Researcher: The target is a Bacteroidota protein containing a secretion system C-terminal sorting domain. Its site is a patch of strands and an adjoining loop, and the binder is an antibody Fv.

Target: MDCPPAPKPFTDKCIQMHIESLQPMLVEDSSHLTVLDCTTGRLVLKVLDIQGRVAKTVVTSMEEGNQRIALNMSDLRSGVYVLNAFFRDSFIKSFRFTKQ

Starting design: VH: EVQLQESGPSLVKPSQTLSLTCSVTGDSIEKMIWSWIRKFPGNKLEYMGYISEDGTTYYHPSLKSRISITRDTSKNQYYLQLNSVTTEDTATYYCASHLTAVWGAGTTVTVSS VL: DIVLTQSPATLSVTPGDSVSLSCRASQSVNYLLHWYQQKSHESPRLLIKYVDILESGIPSRFSGSGSGTDFTLSINSVETEDFGMYFCQQANFESSTFGGGTKLEIK

Structure prediction before any mutation:
């Protein structure tokens, strides 16, 4: 169920979209985030290294429906990272990946 | 090397506001996500919330009506406010980096008349 | 909230034994599972991050494994300094929670 935008005093957990996958998870230069059943809105991806530093932030505007978002990871040093996804300021999901 | 140190009162009366400071050395607080965690008598740990590198915050739902986490980047400090405390808020409070091993030494706060 | 259930609550062993501590999540936690040791009167100490990555300075007798909802901390040949409390944490941005802990004590 899509959340109506008007009555803001109740929970903000009414989000139908899913982030299906981040692939590949062994990353040379790029990976792709597969998103299903999205509505319009702001998607923020925060990529943290294993020290907890924010290594990069990707901000994009989402369209309705299913989308596959290309992510350029060529600027990351080799290592383990966690990509954290926020949609309309709500946390959705995290993915661990390794940059080769 | 990043180090964290909590400071603030050790005794707070019921219904008052608990205010704690975390001082961070060895890195800029603008590079990481910073958390408050507390440990109750009986060894139960509770994650309270965080402040992101860009200043946005998240609060555990059970505390959302009473908690505020803020920062002062010029002092390299971040802060916890917990309003309307009760004796159930008696705990050891830790500041910590969100996804790393760095924890402060902890500060014990007793809420008592 | 994601509930983390640690078992056993107490584990009594002789130094030299190898042990496994369980952490079970009420729903998938996507590799954001960390393990901590806490000895009396000390701050928690990170042992394993992201399921299976050993933190720098932690002895190699510690290891982590698991996926989805079932996770294990293993200690190969327990040493006397290893006795204390062990906690798992899931570190999702909106729902980070800790398990109730496992006490590792001398038999």

Modeller: Every structure and outcome here is computed, not measured. Numbering runs sequentially along each chain.

Researcher: What happens to binding with VH L99Q + VL Y31F?

Modeller: It likely goes up, and this candidate becomes the working design. VL Tyr31 only grazes target Arg96, whereas phenylalanine, lacking the hydroxyl, lies against Val82, Ser94, Phe95 and Arg96. VH Gln99 gives up leucine's contact with target Leu48. The added packing is a plausible cause, but neither replacement is isolated.

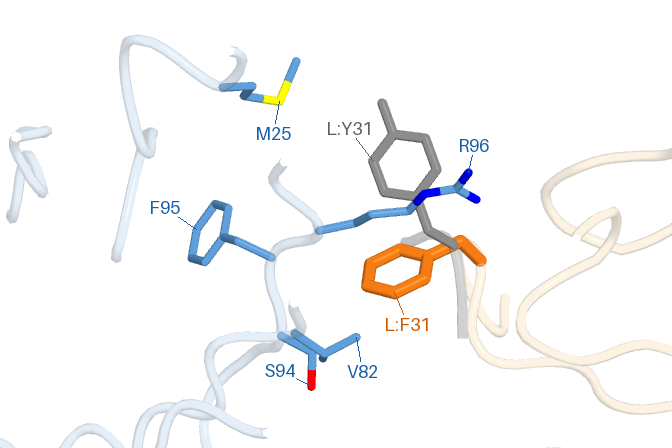
VL Y31F by target Val82, Ser94, Phe95 and Arg96, with the old side chain gray, the new orange and the target blue. Dashes in these pictures mark polar contacts in a single prediction; some don't hold up in repeat predictions, and the text doesn't count them.

Researcher: True or false: VL E94D weakens binding.

Modeller: False; predicted binding barely shifts, and Glu94 stays. The shorter aspartate still touches target Phe91, losing the hydrogen bond to its backbone and the contact with Ser90 at little apparent cost.

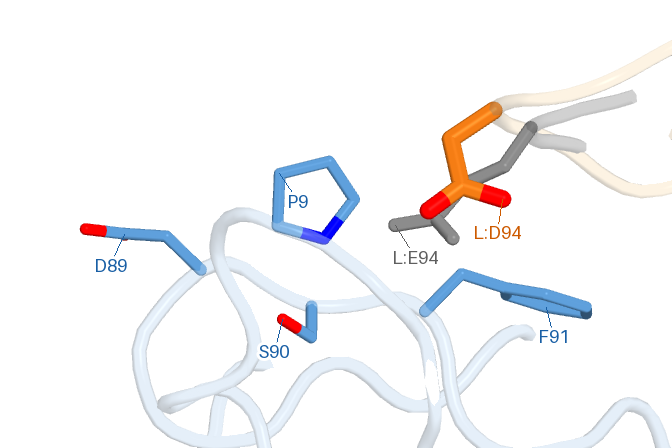
VL E94D near target Ser90 and Phe91.

Researcher: How does VH H98M + VL L32N alter recognition?

Modeller: Predicted recognition worsens greatly. VL Leu32 rests on target Ser94, while VH His98 has no steady partner. The candidate cannot be placed reliably, so contacts cannot say which replacement hurts.

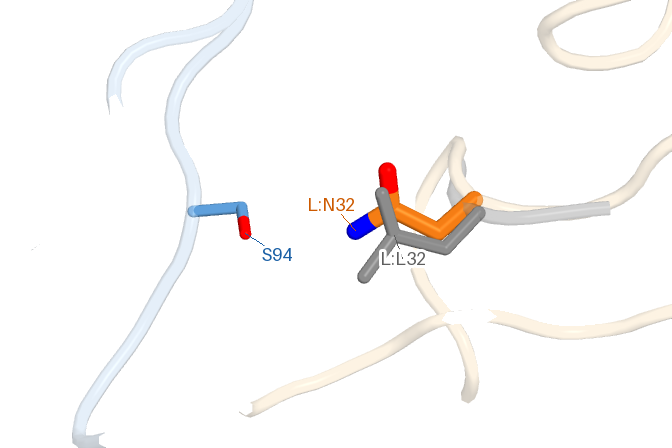
VL L32N by target Ser94, overlaid on the working design's pose.

Researcher: What happens with VH I33V + VL E94R?

Modeller: Binding likely drops sharply. VH Ile33 meets target Val54, but the smaller valine merely brushes Gly52. VL Arg94 leaves target Ser90 and Phe91 for Phe86 and the Asp89 backbone, and VL Phe93 loses target Asn84. Either replacement could be responsible.

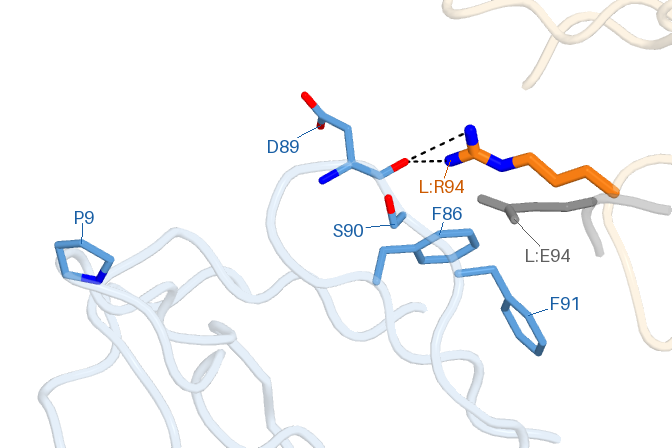
VL E94R among target Phe86, Asp89, Ser90 and Phe91.

Researcher: True or false: VL K49M + E94F weakens binding.

Modeller: True, it is predicted to be far weaker. VL Met49 still touches target Ile50, and VL Phe94 target Phe91, but neither nonpolar side chain keeps its predecessor's hydrogen bond to the target backbone. VL Ile53 also loses target Ile50. These losses may add up.

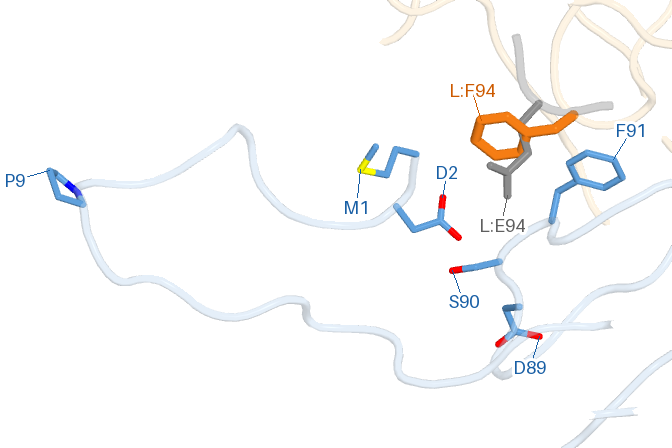
VL E94F near target Asp89, Ser90 and Phe91.

Researcher: How does VL L32E + Y50F alter recognition?

Modeller: Modelled recognition is essentially unchanged, so neither is kept. VL Glu32 hydrogen-bonds to target Ser94 where leucine packed. VL Phe50 retains tyrosine's contacts with target Ile50 and Val82 and its backbone bond to Arg96, suggesting the hydroxyl is dispensable.

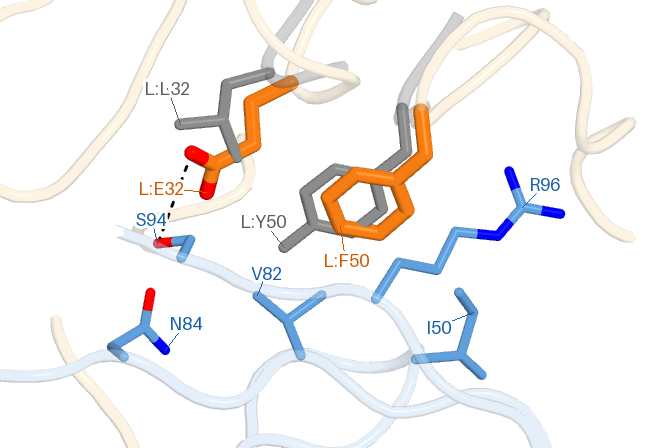
VL L32E + Y50F with target Ile50, Val82, Ser94 and Arg96.

Researcher: What happens with VL N92G + S95L?

Modeller: Binding likely falls steeply. VL Asn92 lies against target Phe91, and VL Ser95 has no lasting contact. No dependable pose emerges for the candidate, so disruption of CDR-L3 by flexible glycine or bulky leucine is only a guess.

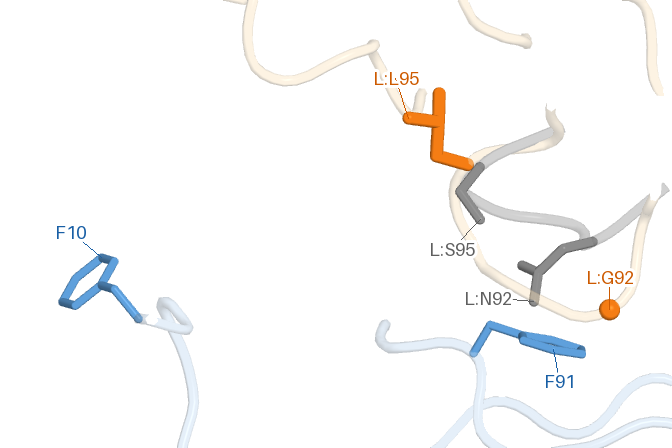
VL N92G + S95L near target Phe10 and Phe91.

Researcher: True or false: VH I33V + VL I53V weakens binding.

Modeller: True, and greatly so in the prediction. Each side chain loses just one carbon, yet VH Val33 leaves target Val54, and VL Val53 leaves target Ile50 and hardly reaches Arg96. The pose shifts, suggesting that one or both isoleucines help seat the binder.

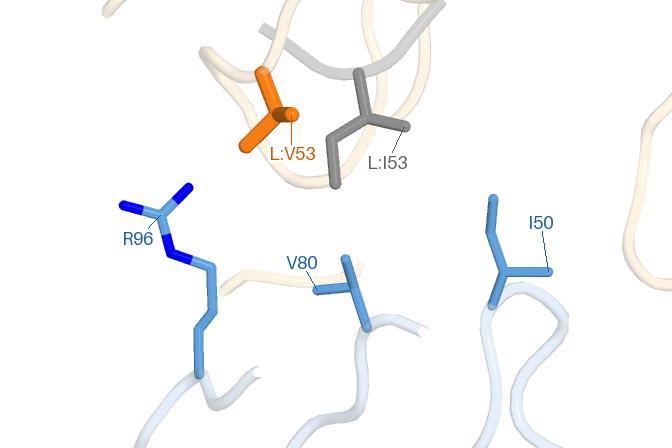
VL I53V beside target Ile50, Val80 and Arg96.

Researcher: How does VH E53D + VL S95F alter recognition?

Modeller: It is predicted to worsen. VH Asp53 keeps the salt bridge to target Lys46, and VL position 95 has no steady contact before or after. However, the binder shifts: VH Gln99 gains hydrogen bonds to target Asn84 and Ser94, while VL Phe31 comes off target Val82, Ser94 and Phe95.

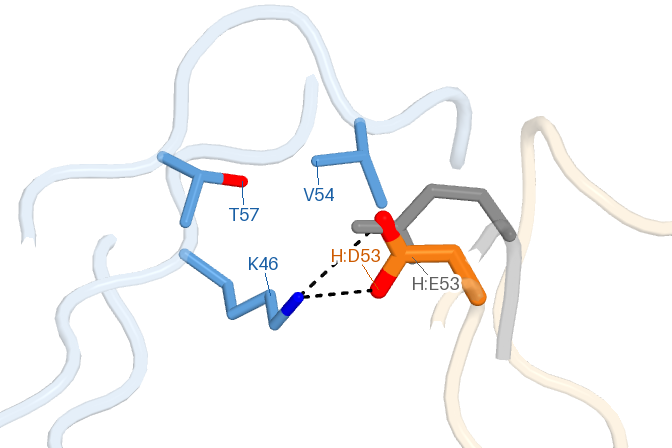
VH E53D beside target Lys46, Val54 and Thr57.

Researcher: What happens with VH Q99F?

Modeller: Binding likely goes up, and Phe99 joins the working design. Glutamine at this CDR-H3 position has no steady partner, and phenylalanine just skims target Leu48. A nonpolar ring may suit that neighbour, but so faint a contact hardly explains the gain.

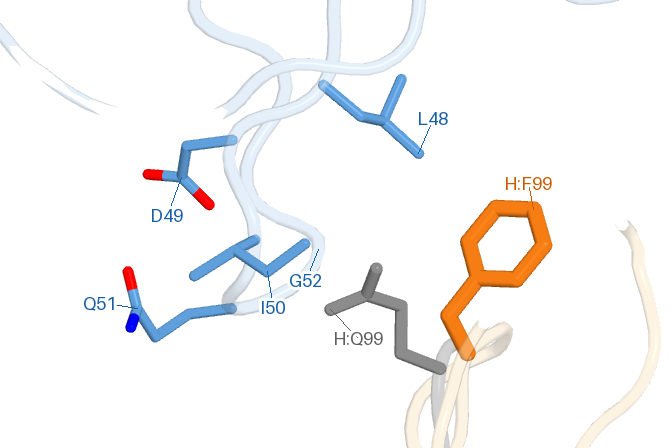
VH Q99F near target Leu48 through Gly52.

Researcher: True or false: VH K31R weakens binding.

Modeller: False; computed binding hardly moves, and lysine stays. Both residues hydrogen-bond to target Val54 backbone to backbone, which needs no particular side chain.

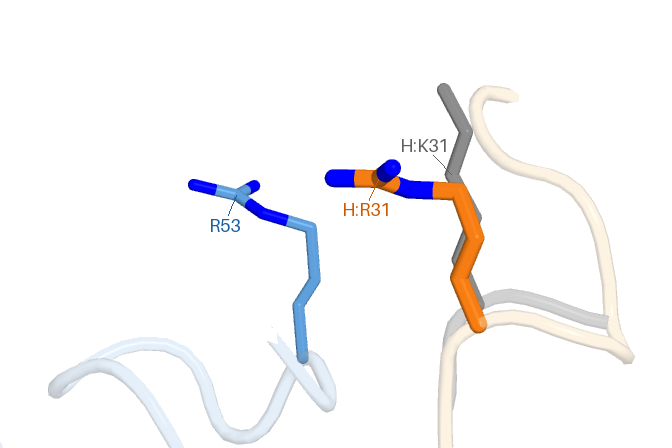
VH K31R beside target Arg53.

Researcher: How does VH E53D alone alter recognition?

Modeller: Predicted recognition is about the same, so Glu53 remains. Either acid pairs with target Lys46 and touches Val54. This points to VL S95F in the earlier pair's decline, although the working design has since changed.

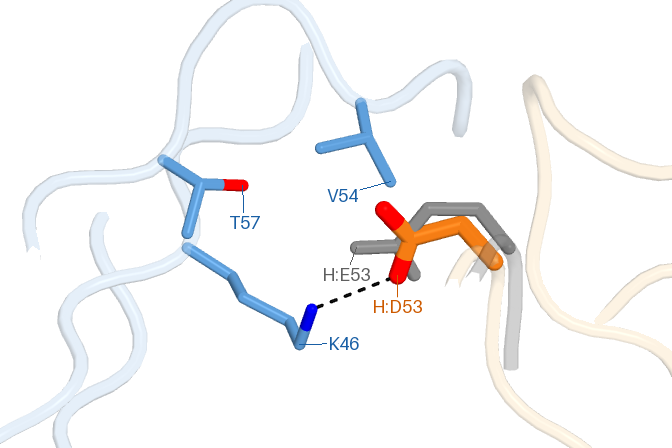
VH E53D with target Lys46, Val54 and Thr57.

Researcher: What happens with VH K31R + VL E94N?

Modeller: Binding likely rises, and both are carried forward. In the current model VL Glu94 only rests against target Phe91; asparagine, whose amide can donate hydrogen bonds, adds one to that residue's backbone. VH Arg31 keeps its bond to target Val54 but approaches the like-charged Arg53. Since K31R alone is neutral, E94N probably supplies the gain, by itself or in combination.

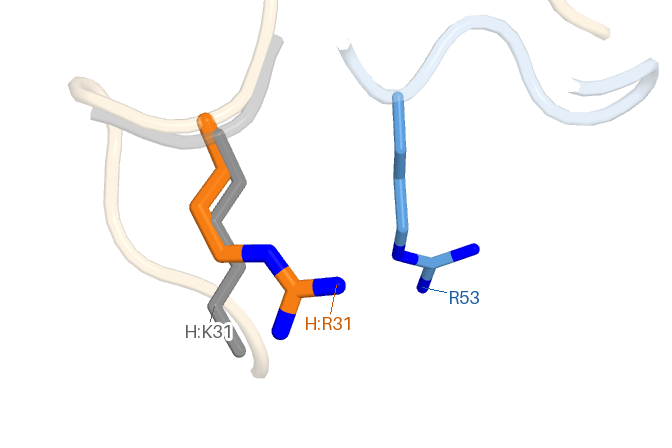
VH K31R next to target Arg53.

Researcher: True or false: VH D54N weakens binding.

Modeller: False; expected binding barely changes, and Asp54 stays. Neutral asparagine loses the salt bridge to target Lys46, while VH Phe99 settles against target Leu48. That may compensate, or VH Glu53 may be partner enough for the lysine.

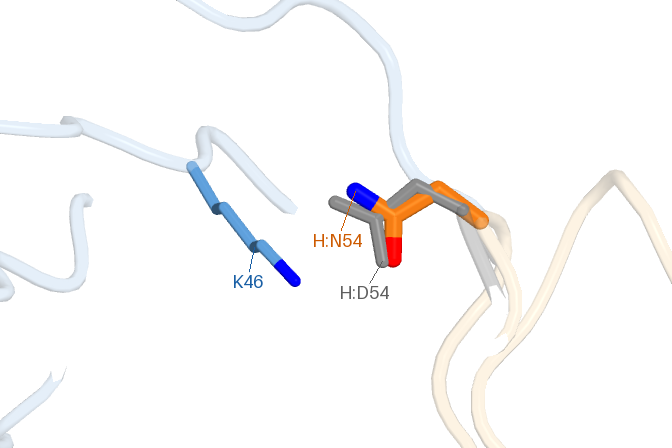
VH D54N beside target Lys46.

Researcher: How does VL N92M + F93L alter recognition?

Modeller: Modelled recognition worsens. VL Met92 still meets target Phe91, and VL Leu93 still meets target Asn84, Phe86 and Phe91. But target Phe91 loses its contact with VL Leu32 and its backbone bond to VL Asn94, suggesting a looser fit around it.

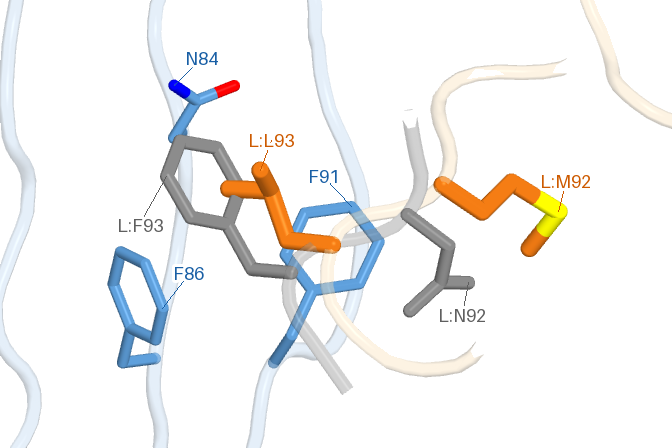
VL N92M + F93L with target Asn84, Phe86 and Phe91.

Researcher: What happens with VH D27E + VL D52E?

Modeller: Binding likely stays put, and both aspartates remain. VH Glu27 preserves the salt bridge to target Arg53, and VL Glu52 the one to target Arg96. These flexible arginines seem to accept either length of acid.

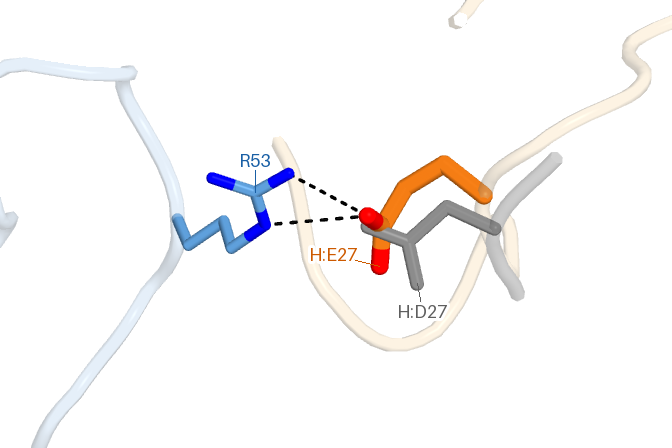
VH D27E beside target Arg53.

Researcher: True or false: VL D52W + F93L weakens binding.

Modeller: True, predicted binding is much weaker. VL Trp52 leans on target Arg96 but cannot form aspartate's salt bridge. VL Leu93 keeps phenylalanine's partners without offering them an aromatic ring. The lost charge, the lost ring or both may matter.

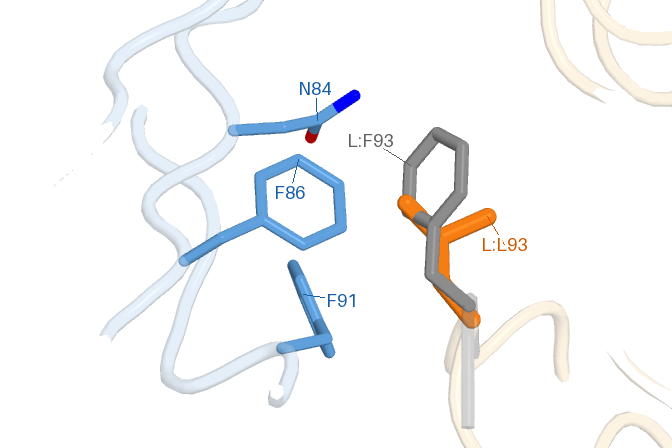
VL F93L among target Asn84, Phe86 and Phe91.

Researcher: Which design comes out best overall?

Modeller: The one carrying VH K31R + L99F and VL Y31F + E94N. It is predicted to bind far better than the start, with a confidently modelled interface.

Final design: VH: EVQLQESGPSLVKPSQTLSLTCSVTGDSIERMIWSWIRKFPGNKLEYMGYISEDGTTYYHPSLKSRISITRDTSKNQYYLQLNSVTTEDTATYYCASHFTAVWGAGTTVTVSS VL: DIVLTQSPATLSVTPGDSVSLSCRASQSVNFLLHWYQQKSHESPRLLIKYVDILESGIPSRFSGSGSGTDFTLSINSVETEDFGMYFCQQANFNSSTFGGGTKLEIK

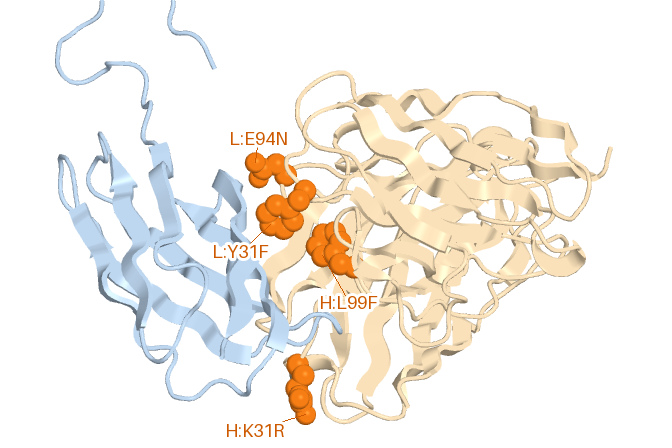
The final complex, with the target pale blue, the binder pale orange and changed side chains as orange spheres.

Researcher: What does this target want from a binder?

Modeller: The predictions favor nonpolar packing bordered by hydrogen bonds and acids. On the strands, VL Phe31 covers target Val82 and Ser94 through Arg96, with another aromatic ring at VL 50. VL Asn92, Phe93 and Asn94 gather around target Phe91. On the target's loop, VL Lys49 bonds to the Ile50 backbone, the backbone of VH 31 bonds to Val54, and VH Met32 covers Gly52 and Arg53. At VH 99, phenylalanine is favored over glutamine.

Acids at VH 27, VH 53 and VL 52 meet target Arg53, Lys46 and Arg96 respectively, and either aspartate or glutamate serves. The charge at VH 54 appears optional.

The predictions discourage shortening VH Ile33 or VL Ile53, making VL Lys49 or Asp52 nonpolar, replacing VL Asn92 or Phe93, putting bulky residues at VL 94 or 95, and combining VH H98M with VL L32N. All these cautions come from paired replacements, so individual blame remains uncertain.